Interviewer: The target is a CENP-V/GFA domain-containing protein from Gammaproteobacteria: MKGQCHCGNVKLEIPEVTETGTSCNCSVCSRYGAIWGYFTKADVTLTIGDGGLSSYCYGDKSISFNFCKVCGGLTHYSSTTHGAGERLAVNYRMFGPDVLEQIRIRHFDGAATWKYLD

The starting nanobody, numbered sequentially along its chain, is: QVQLQESGGGVVGPGGSLRLACAFSGRGFEYYSMAWFRQTPGEERDFVAAISPSGDTTSYGDFVEGRFTITRDNAKNTVNLQMNFLKPEDTADYYCAAKSRSTPDPAEIYWGQGTQVTVSS

In silico complex, binder last:
């Protein structure tokens, strides 16, 4: 399954669409409206064009939020060396409305209770 | 790999006190928010208390009513829960949890094995 930012500079390929996607209410996720699909760095093929990425690490710097440097789309996040994880989460908004309609969106309360609300 | 080990649970009379401890093993304790949750059989986990990585910000569940205090020691990689004026309804398994403040990923929450607190009536 293939997705991309609006301008096509950042392309993502995942092995298959997951049954669920995650909407987190944390400060970054709520501002961008990301819908996370959880994978590992080995599962996802990233193709980054000449425009490059812009990255944002805040707080404890355990993850890096990645944006297309050309169109500003939030395409994925990945674990940093501080997080020591293999996580690469794709933003399912990069895969279009048809993919979004097929997944069940779960709401994760990352801000307070650290659990799914459903 | 992060591992959490709770201690300090036990049996106490109503109005008594207990001090729970959680030992953090692994890298980067100073990057984790730490929390305590509790669970009785057949119930979902209830939020008890949380503390920010620096220790500057704390929060508590409503049922705490000022009776519990969460603290952390980043030099010793520990977090503590001082529990005062214990009531029978505080009887539960108490779990230590760790989450990076930045991560929206529930699979990156680490849980301890739990320590039992019993307040006998």
């Amino acid at each position: 399954m293939k997705g991309q930012c609006h301008c096509g500079n950042v392309k993502l390929e995942i092995p298959e669409v997951t049954e669920t996607g995650t909407s987190c209410n944390c400060s970054v996720c709520s501002r961008y409206g990301a819908i996370w699909g959880y994978f590992t760095k080995a599962d996802v093929t990233l193709t980054i064009g000449d425009g490059g990425l812009s990255s944002y690490c805040y707080g404890d710097k355990s993850i890096s939020f990645n944006f297309c440097k050309v169109c500003g789309g939030l395409t994925h996040y990945s674990s940093t060396t501080h997080g020591a994880g293999e996580r690469l989460a794709v933003n399912y908004r990069m895969f279009g409305p048809d993919v979004l309609e097929q997944i069940r969106i779960r709401h994760f309360d990352g801000a307070a209770t650290w659990k799914y609300l459903d | 790999q992060v591992q959490l080990q709770e201690s300090g649970g036990g049996v106490v009379g109503p109005g008594g006190s207990l001090r729970l401890a959680c030992a953090f093993s692994g890298r980067g304790f100073e990057y984790y928010s730490m929390a305590w949750f509790r669970q009785t059989p057949g119930e979902e986990r209830d939020f008890v208390a949380a503390i920010s990585p620096s220790g500057d910000t704390t929060s508590y569940g409503d049922f705490v009513e000022g009776r519990f205090t969460i603290t952390r020691d980043n030099a010793k990689n520990t977090v503590n829960l001082q529990m005062n004026f214990l009531k029978p309804e505080d009887t539960a398994d108490y779990y230590c949890a760790a989450k990076s403040r930045s991560t929206p990923d529930p699979a990156e929450i680490y849980w301890g094995q739990g320590t039992q607190v019993t307040v006998s009536s």

Designer: All structures and rankings here come from computed predictions, with no affinity measured.

Interviewer: Take A97V, in the binder's CDR3, where the alanine lies against target W114. How does it fare?

Designer: It ranks worse than the parent, our best design so far, and has no reliable predicted pose. There may be too little room beside the tryptophan for a branched side chain.

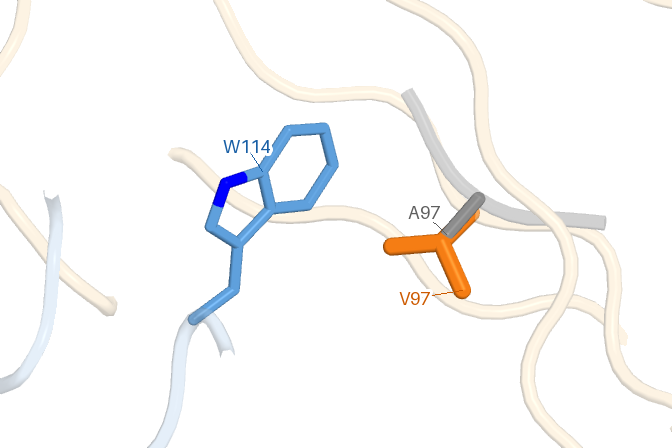
A97V beside target W114, with the old side chain gray, the new one orange and target residues blue. Here and below, any dashes link polar atoms that lie close in one sampled model; a bond that most other predictions lack is treated as absent in the text.

Interviewer: Binder D105, also in CDR3, rests on target Y38 and forms a salt bridge with target R87. What about D105T?

Designer: That comes out behind, and its placement is uncertain. Threonine has no charge to pair with the arginine, which probably matters. We keep the aspartate.

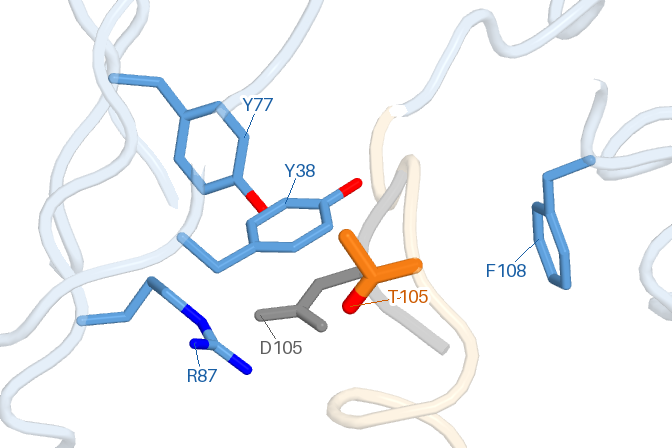
D105T with target Y38, Y77, R87 and F108.

Interviewer: A107D changes a CDR3 alanine that only grazes target R87. What happens?

Designer: It ranks about level, so the parent stays. The aspartate forms a salt bridge with R87, and small contacts shift elsewhere. Perhaps a second acid adds little when binder D105 already pairs with that arginine.

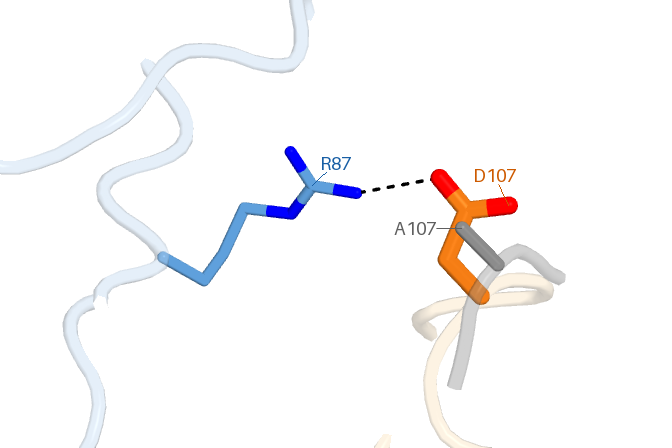
A107D with target R87.

Interviewer: Binder I109, in CDR3, sits against target F108 and W114. And I109M?

Designer: The prediction puts it behind the parent, without a dependable pose. Methionine is also hydrophobic, so isoleucine's compact, branched shape may be what suits these rings.

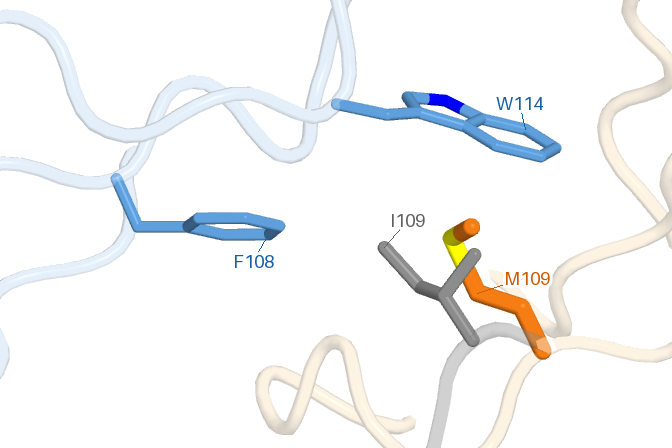
I109M with target F108 and W114.

Interviewer: Next come A35L in CDR1, and K99R and T103S in CDR3. Binder A35 and K99 both contact target W114, while T103 brushes target I63 and Y77.

Designer: This variant ranks far better and becomes the parent. The pose shifts. Binder R99 keeps the W114 contact and hydrogen-bonds to the backbone of target G110, S103 settles against I63, and L35 lightly touches target A112 through W114. Framework F37 trades target T113 and W114 for K115. Arginine's extra hydrogen-bond donors may help, but no single edit can take the credit.

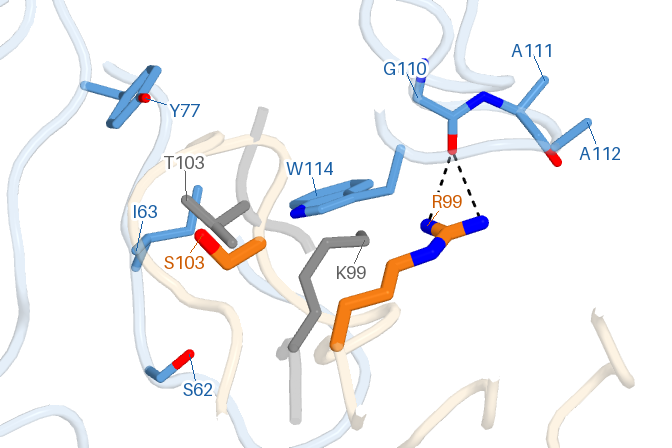
K99R and T103S with target residues including I63, Y77, G110 and W114.

Interviewer: How about Y31F, R101N and D105E? In CDR1, binder Y31 contacts target G59 and D60. In CDR3, R101 skims target Y58, and D105 now hydrogen-bonds to target Y77 while pairing with R87.

Designer: Together they rank far worse, with no trustworthy pose. Glutamate keeps the charge but may reach too far for both partners. The other edits could equally be responsible.

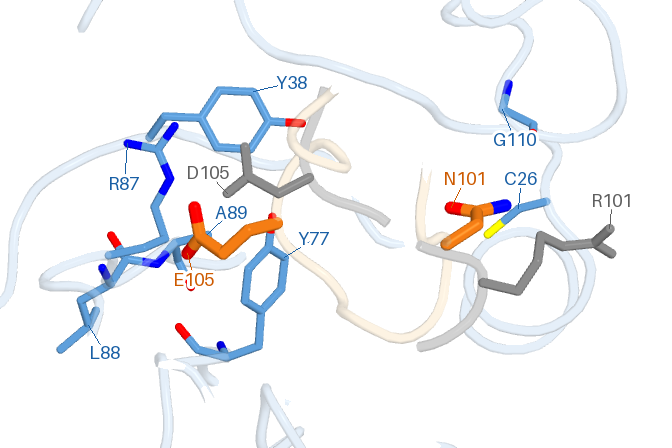
D105E and R101N overlaid near target Y38, Y77 and R87.

Interviewer: S100R replaces a CDR3 serine that makes only light contact with target D60. Where does it land?

Designer: Far behind the parent, and the prediction cannot place it with confidence. An arginine near an aspartate sounds attractive, but this spot may only accommodate something small.

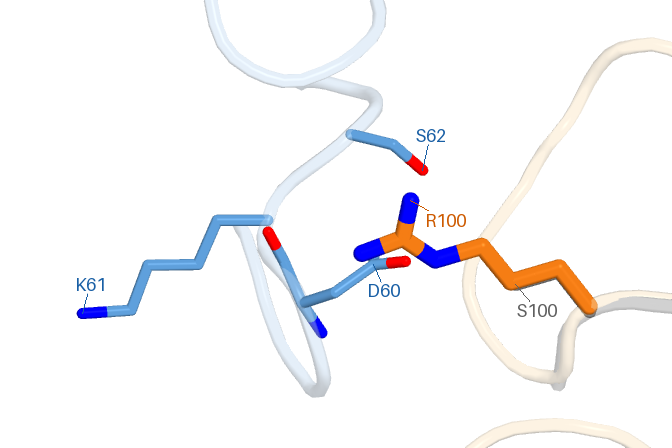
S100R overlaid near target D60, K61 and S62.

Interviewer: Binder P104, in CDR3, nestles among target C29, I63, F65 and Y77. What does P104V do?

Designer: It ranks far lower. The nanobody adopts a different pose, with the valine against target Y38, F39, T40 and R87. Proline probably both fits the original hydrophobic pocket and holds the loop's bend, which valine cannot reproduce.

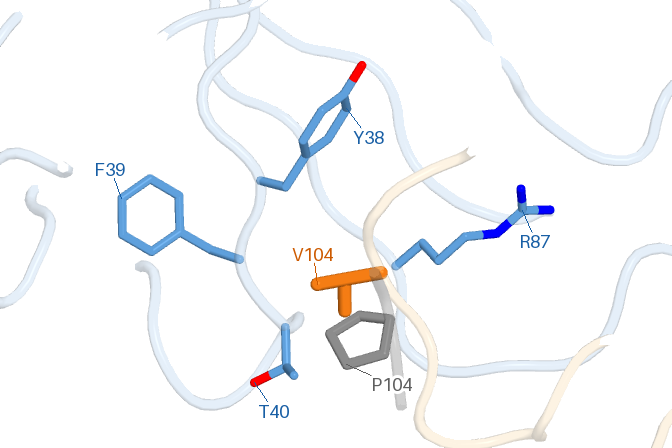
P104V in an overlay with target Y38, F39, T40 and R87.

Interviewer: Now Y31S, P104F and P106F. Binder Y31 lies by target G59 and D60, and P104 is in that pocket. P106 contacts target Y38 and F108, and its backbone hydrogen-bonds to target W114.

Designer: They come out far behind, with no convincing pose. Replacing both prolines with large aromatics could crowd the site and loosen CDR3, though I can't separate that from losing the tyrosine.

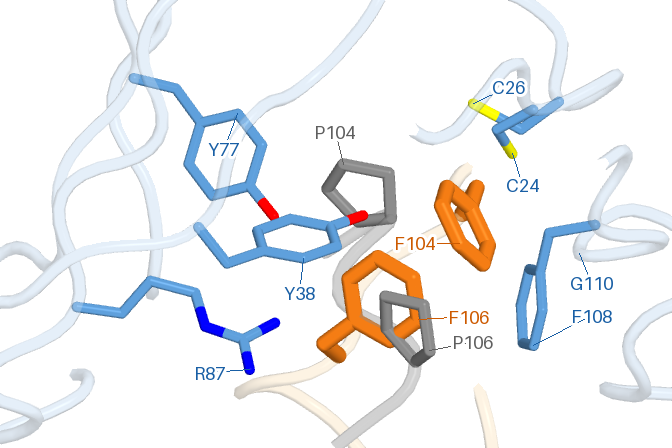
P104F and P106F with target residues including Y38, Y77 and F108.

Interviewer: E108D shortens a CDR3 side chain that just reaches target W114. What is the result?

Designer: It ranks higher, and we carry it forward. The aspartate itself only brushes target I63 and W114, but binder S100 gains a hydrogen bond to target D60, and binder S102 fits against D60 too. The benefit may be indirect, through the loop's shape.

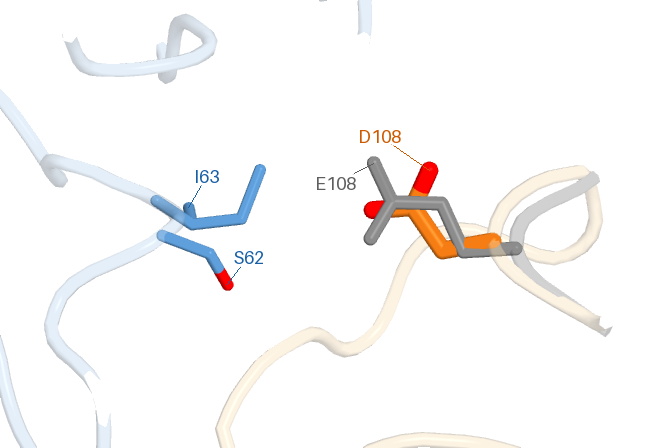
E108D with target S62 and I63.

Interviewer: Binder S102 lies against target G59 and D60, hydrogen-bonding to D60's side chain and backbone. What about S102L?

Designer: That ranks far worse. Leucine contacts target Y58 and makes none of those bonds. Binder Y31 and F37 lose their contacts, while binder D108 and Y110 find target T81 and H82. A small hydroxyl-bearing residue appears to suit this acidic loop much better than a bulky hydrophobe.

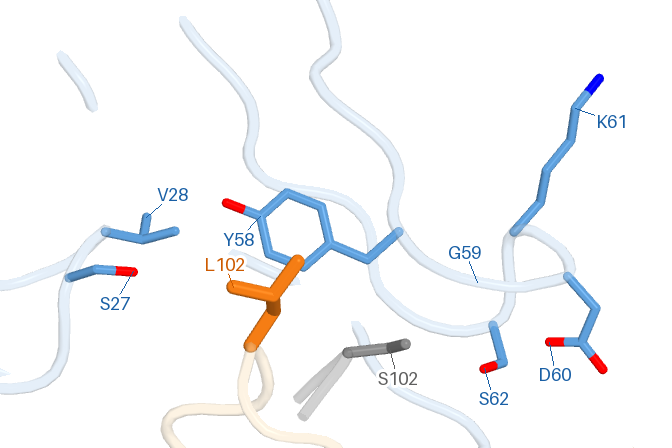
S102L with target residues including Y58, G59 and D60.

Interviewer: Consider L35A, S54G and R99K. Binder L35 grazes target A112 through W114, S54 in CDR2 has no steady contact, and R99 engages target G110 and W114.

Designer: The variant comes out behind, so the parent stands. Lysine still touches G110 and W114 but lacks the backbone hydrogen bond. Binder S33, A35, F37 and A97 meet W114, while the framework loses its contacts with target T113 and K115, including a salt bridge from binder D46. This suggests L35, R99 or both support the shifted pose, although S54G clouds the comparison.

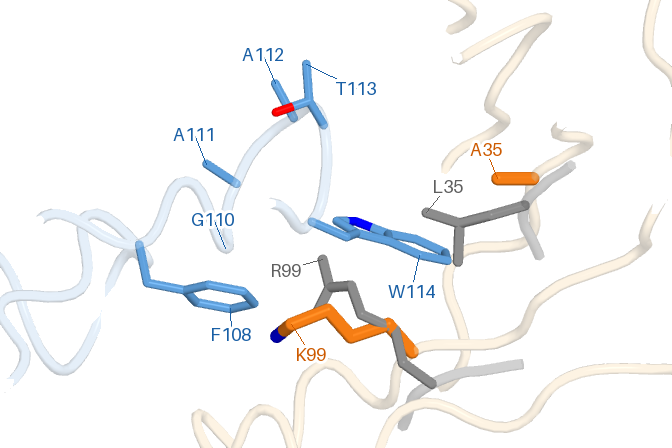
R99K and L35A with target residues including G110, T113 and W114.

Interviewer: What of S103I, P106I and D108T, all in CDR3? S103 contacts target I63, P106 meets target Y38, F108 and W114, and D108 brushes target I63 and W114.

Designer: The set ranks far lower and yields no reliable pose. It adds bulk, removes a proline and drops a charge, and any of those could disturb the loop.

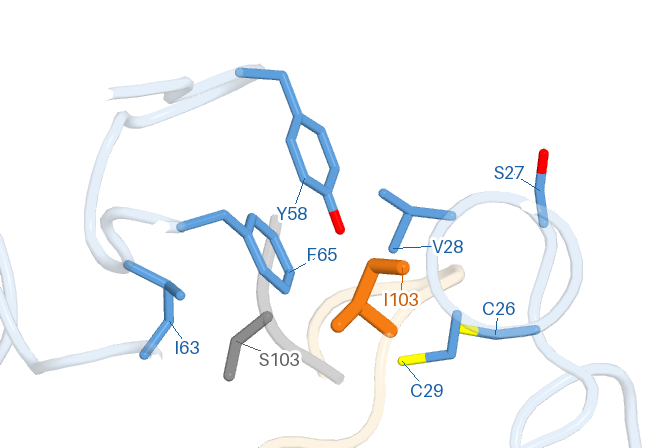
S103I overlaid near target residues including C29, Y58, I63 and F65.

Interviewer: And S103A alone, changing the serine that rests on target I63?

Designer: It falls far behind in the prediction, with its placement unresolved. The I63 contact doesn't explain that. Both serine and the original threonine carry a hydroxyl, so that group may help organize the loop.

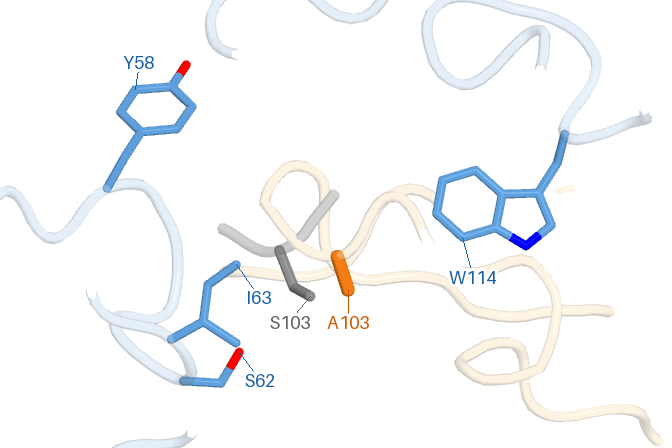
S103A with target Y58, S62, I63 and W114.

Interviewer: Binder R101 hydrogen-bonds to target Y58 through its backbone. How does R101V compare?

Designer: It comes out ahead and is the new parent. Valine makes only glancing contact with Y58, so the contacts don't account for the gain. Possibly a compact, branched residue steadies the backbone better than a long, flexible one.

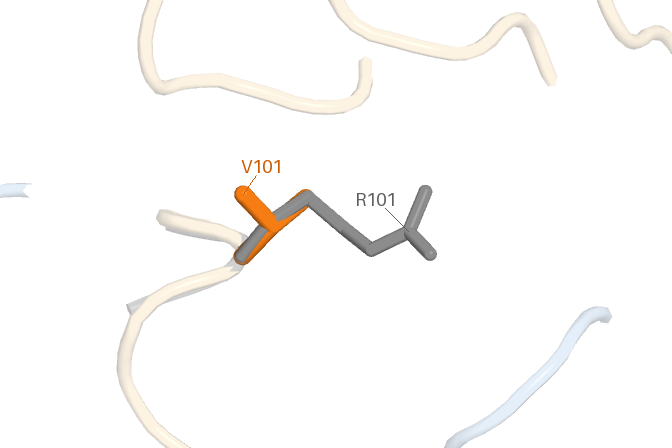
R101V, with no target residue close enough to be drawn.

Interviewer: Next are S100D, P104S and D105N. Binder S100 hydrogen-bonds to target D60, P104 occupies the hydrophobic pocket, and D105 engages target Y77 and R87.

Designer: That combination ranks far worse, and no pose is dependable. It puts an acid beside an acid, makes the pocket residue polar and removes the charge facing R87. Each is a plausible cost, but their shares are unknown.

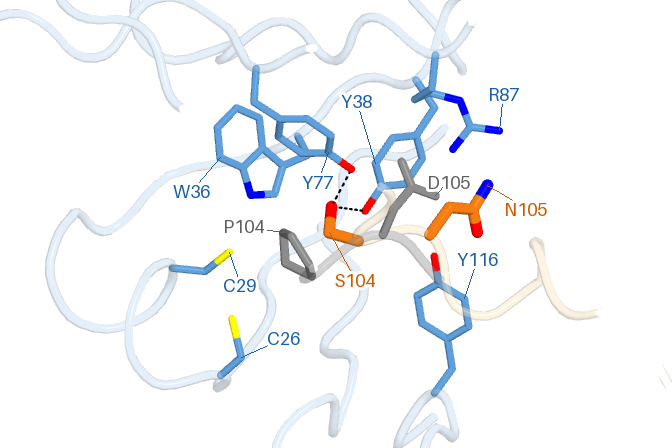
P104S and D105N with target residues including C29, Y77 and R87.

Interviewer: Binder I109 now contacts just target W114. What happens with I109E?

Designer: It ranks far lower than the parent and cannot be placed reliably. Putting a charge against the tryptophan in place of a hydrophobic contact is probably costly.

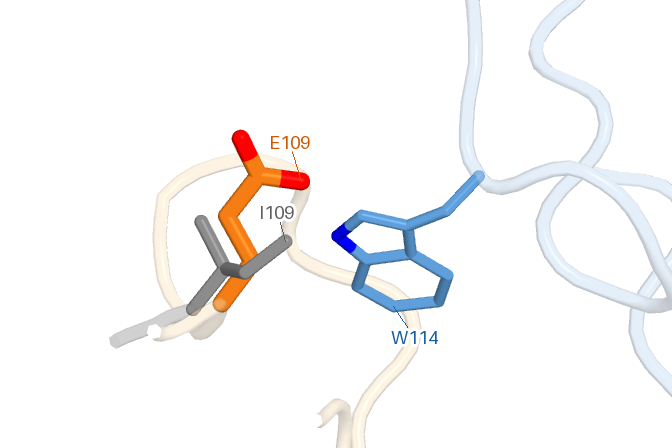
I109E with target W114.

Interviewer: And I109Y, at that same contact with target W114?

Designer: Also far behind, with an uncertain pose. Tyrosine could in principle stack on tryptophan, but may be too large here. Taken with methionine and glutamate, it suggests a need for both hydrophobicity and isoleucine's shape.

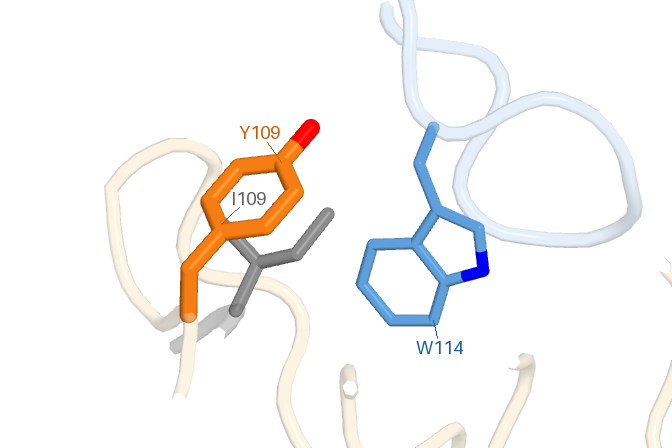
I109Y with target W114.

Interviewer: D108S changes the binder aspartate that lightly touches target I63 and W114. How does it rank?

Designer: Lower, so the aspartate stays. Serine still grazes W114, but binder S100 loses its hydrogen bond to target D60. That bond appeared when aspartate replaced glutamate, so a short acidic side chain may help position the loop.

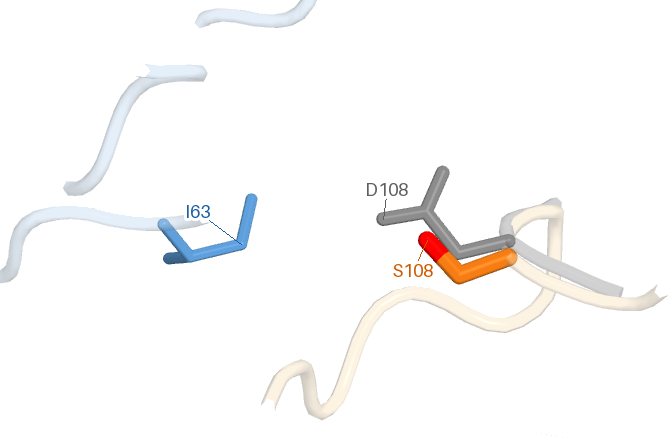
D108S with target I63.

Interviewer: Which design is best overall?

Designer: The one carrying A35L, K99R, R101V, T103S and E108D. It ranks far better than the start, and its predicted interface is confident. Its sequence is: QVQLQESGGGVVGPGGSLRLACAFSGRGFEYYSMLWFRQTPGEERDFVAAISPSGDTTSYGDFVEGRFTITRDNAKNTVNLQMNFLKPEDTADYYCAARSVSSPDPADIYWGQGTQVTVSS

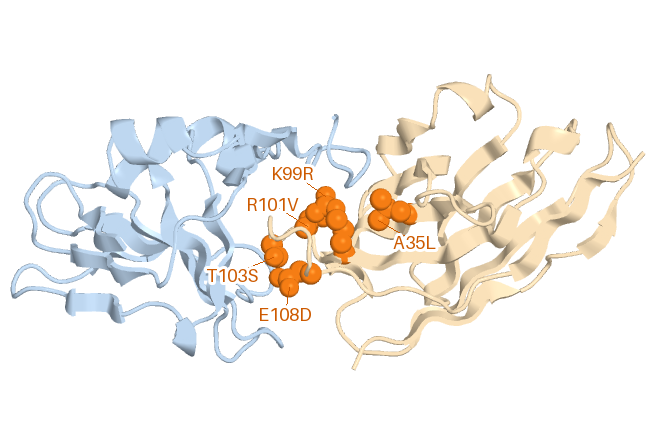
The final complex, with the target pale blue, the binder pale orange and side chains that differ from the start as orange spheres.

Interviewer: What does this target want from a binder?

Designer: The predictions favor a precisely shaped CDR3. Proline at binder 104 fills the pocket formed by target C29, I63, F65 and Y77, and aspartate at 105 engages target Y77 and R87. Serines at binder 100 and 102 hydrogen-bond to target D60, while 103 seems to need a small side chain with a hydroxyl.

Around target W114, they favor isoleucine at binder 109 and arginine at 99, the latter alongside leucine at 35. Binder P106 also sits there, though it was never changed alone. Binder Y31 contacts target G59 and D60, and framework F37, D46 and F47 meet target T113 and K115. Valine at binder 101 and aspartate at 108 help despite little direct contact.

The predictions argue against added bulk at binder 97, 100 or 102, against replacing P104 or I109, and against removing the charge at 105 or the hydroxyl at 103.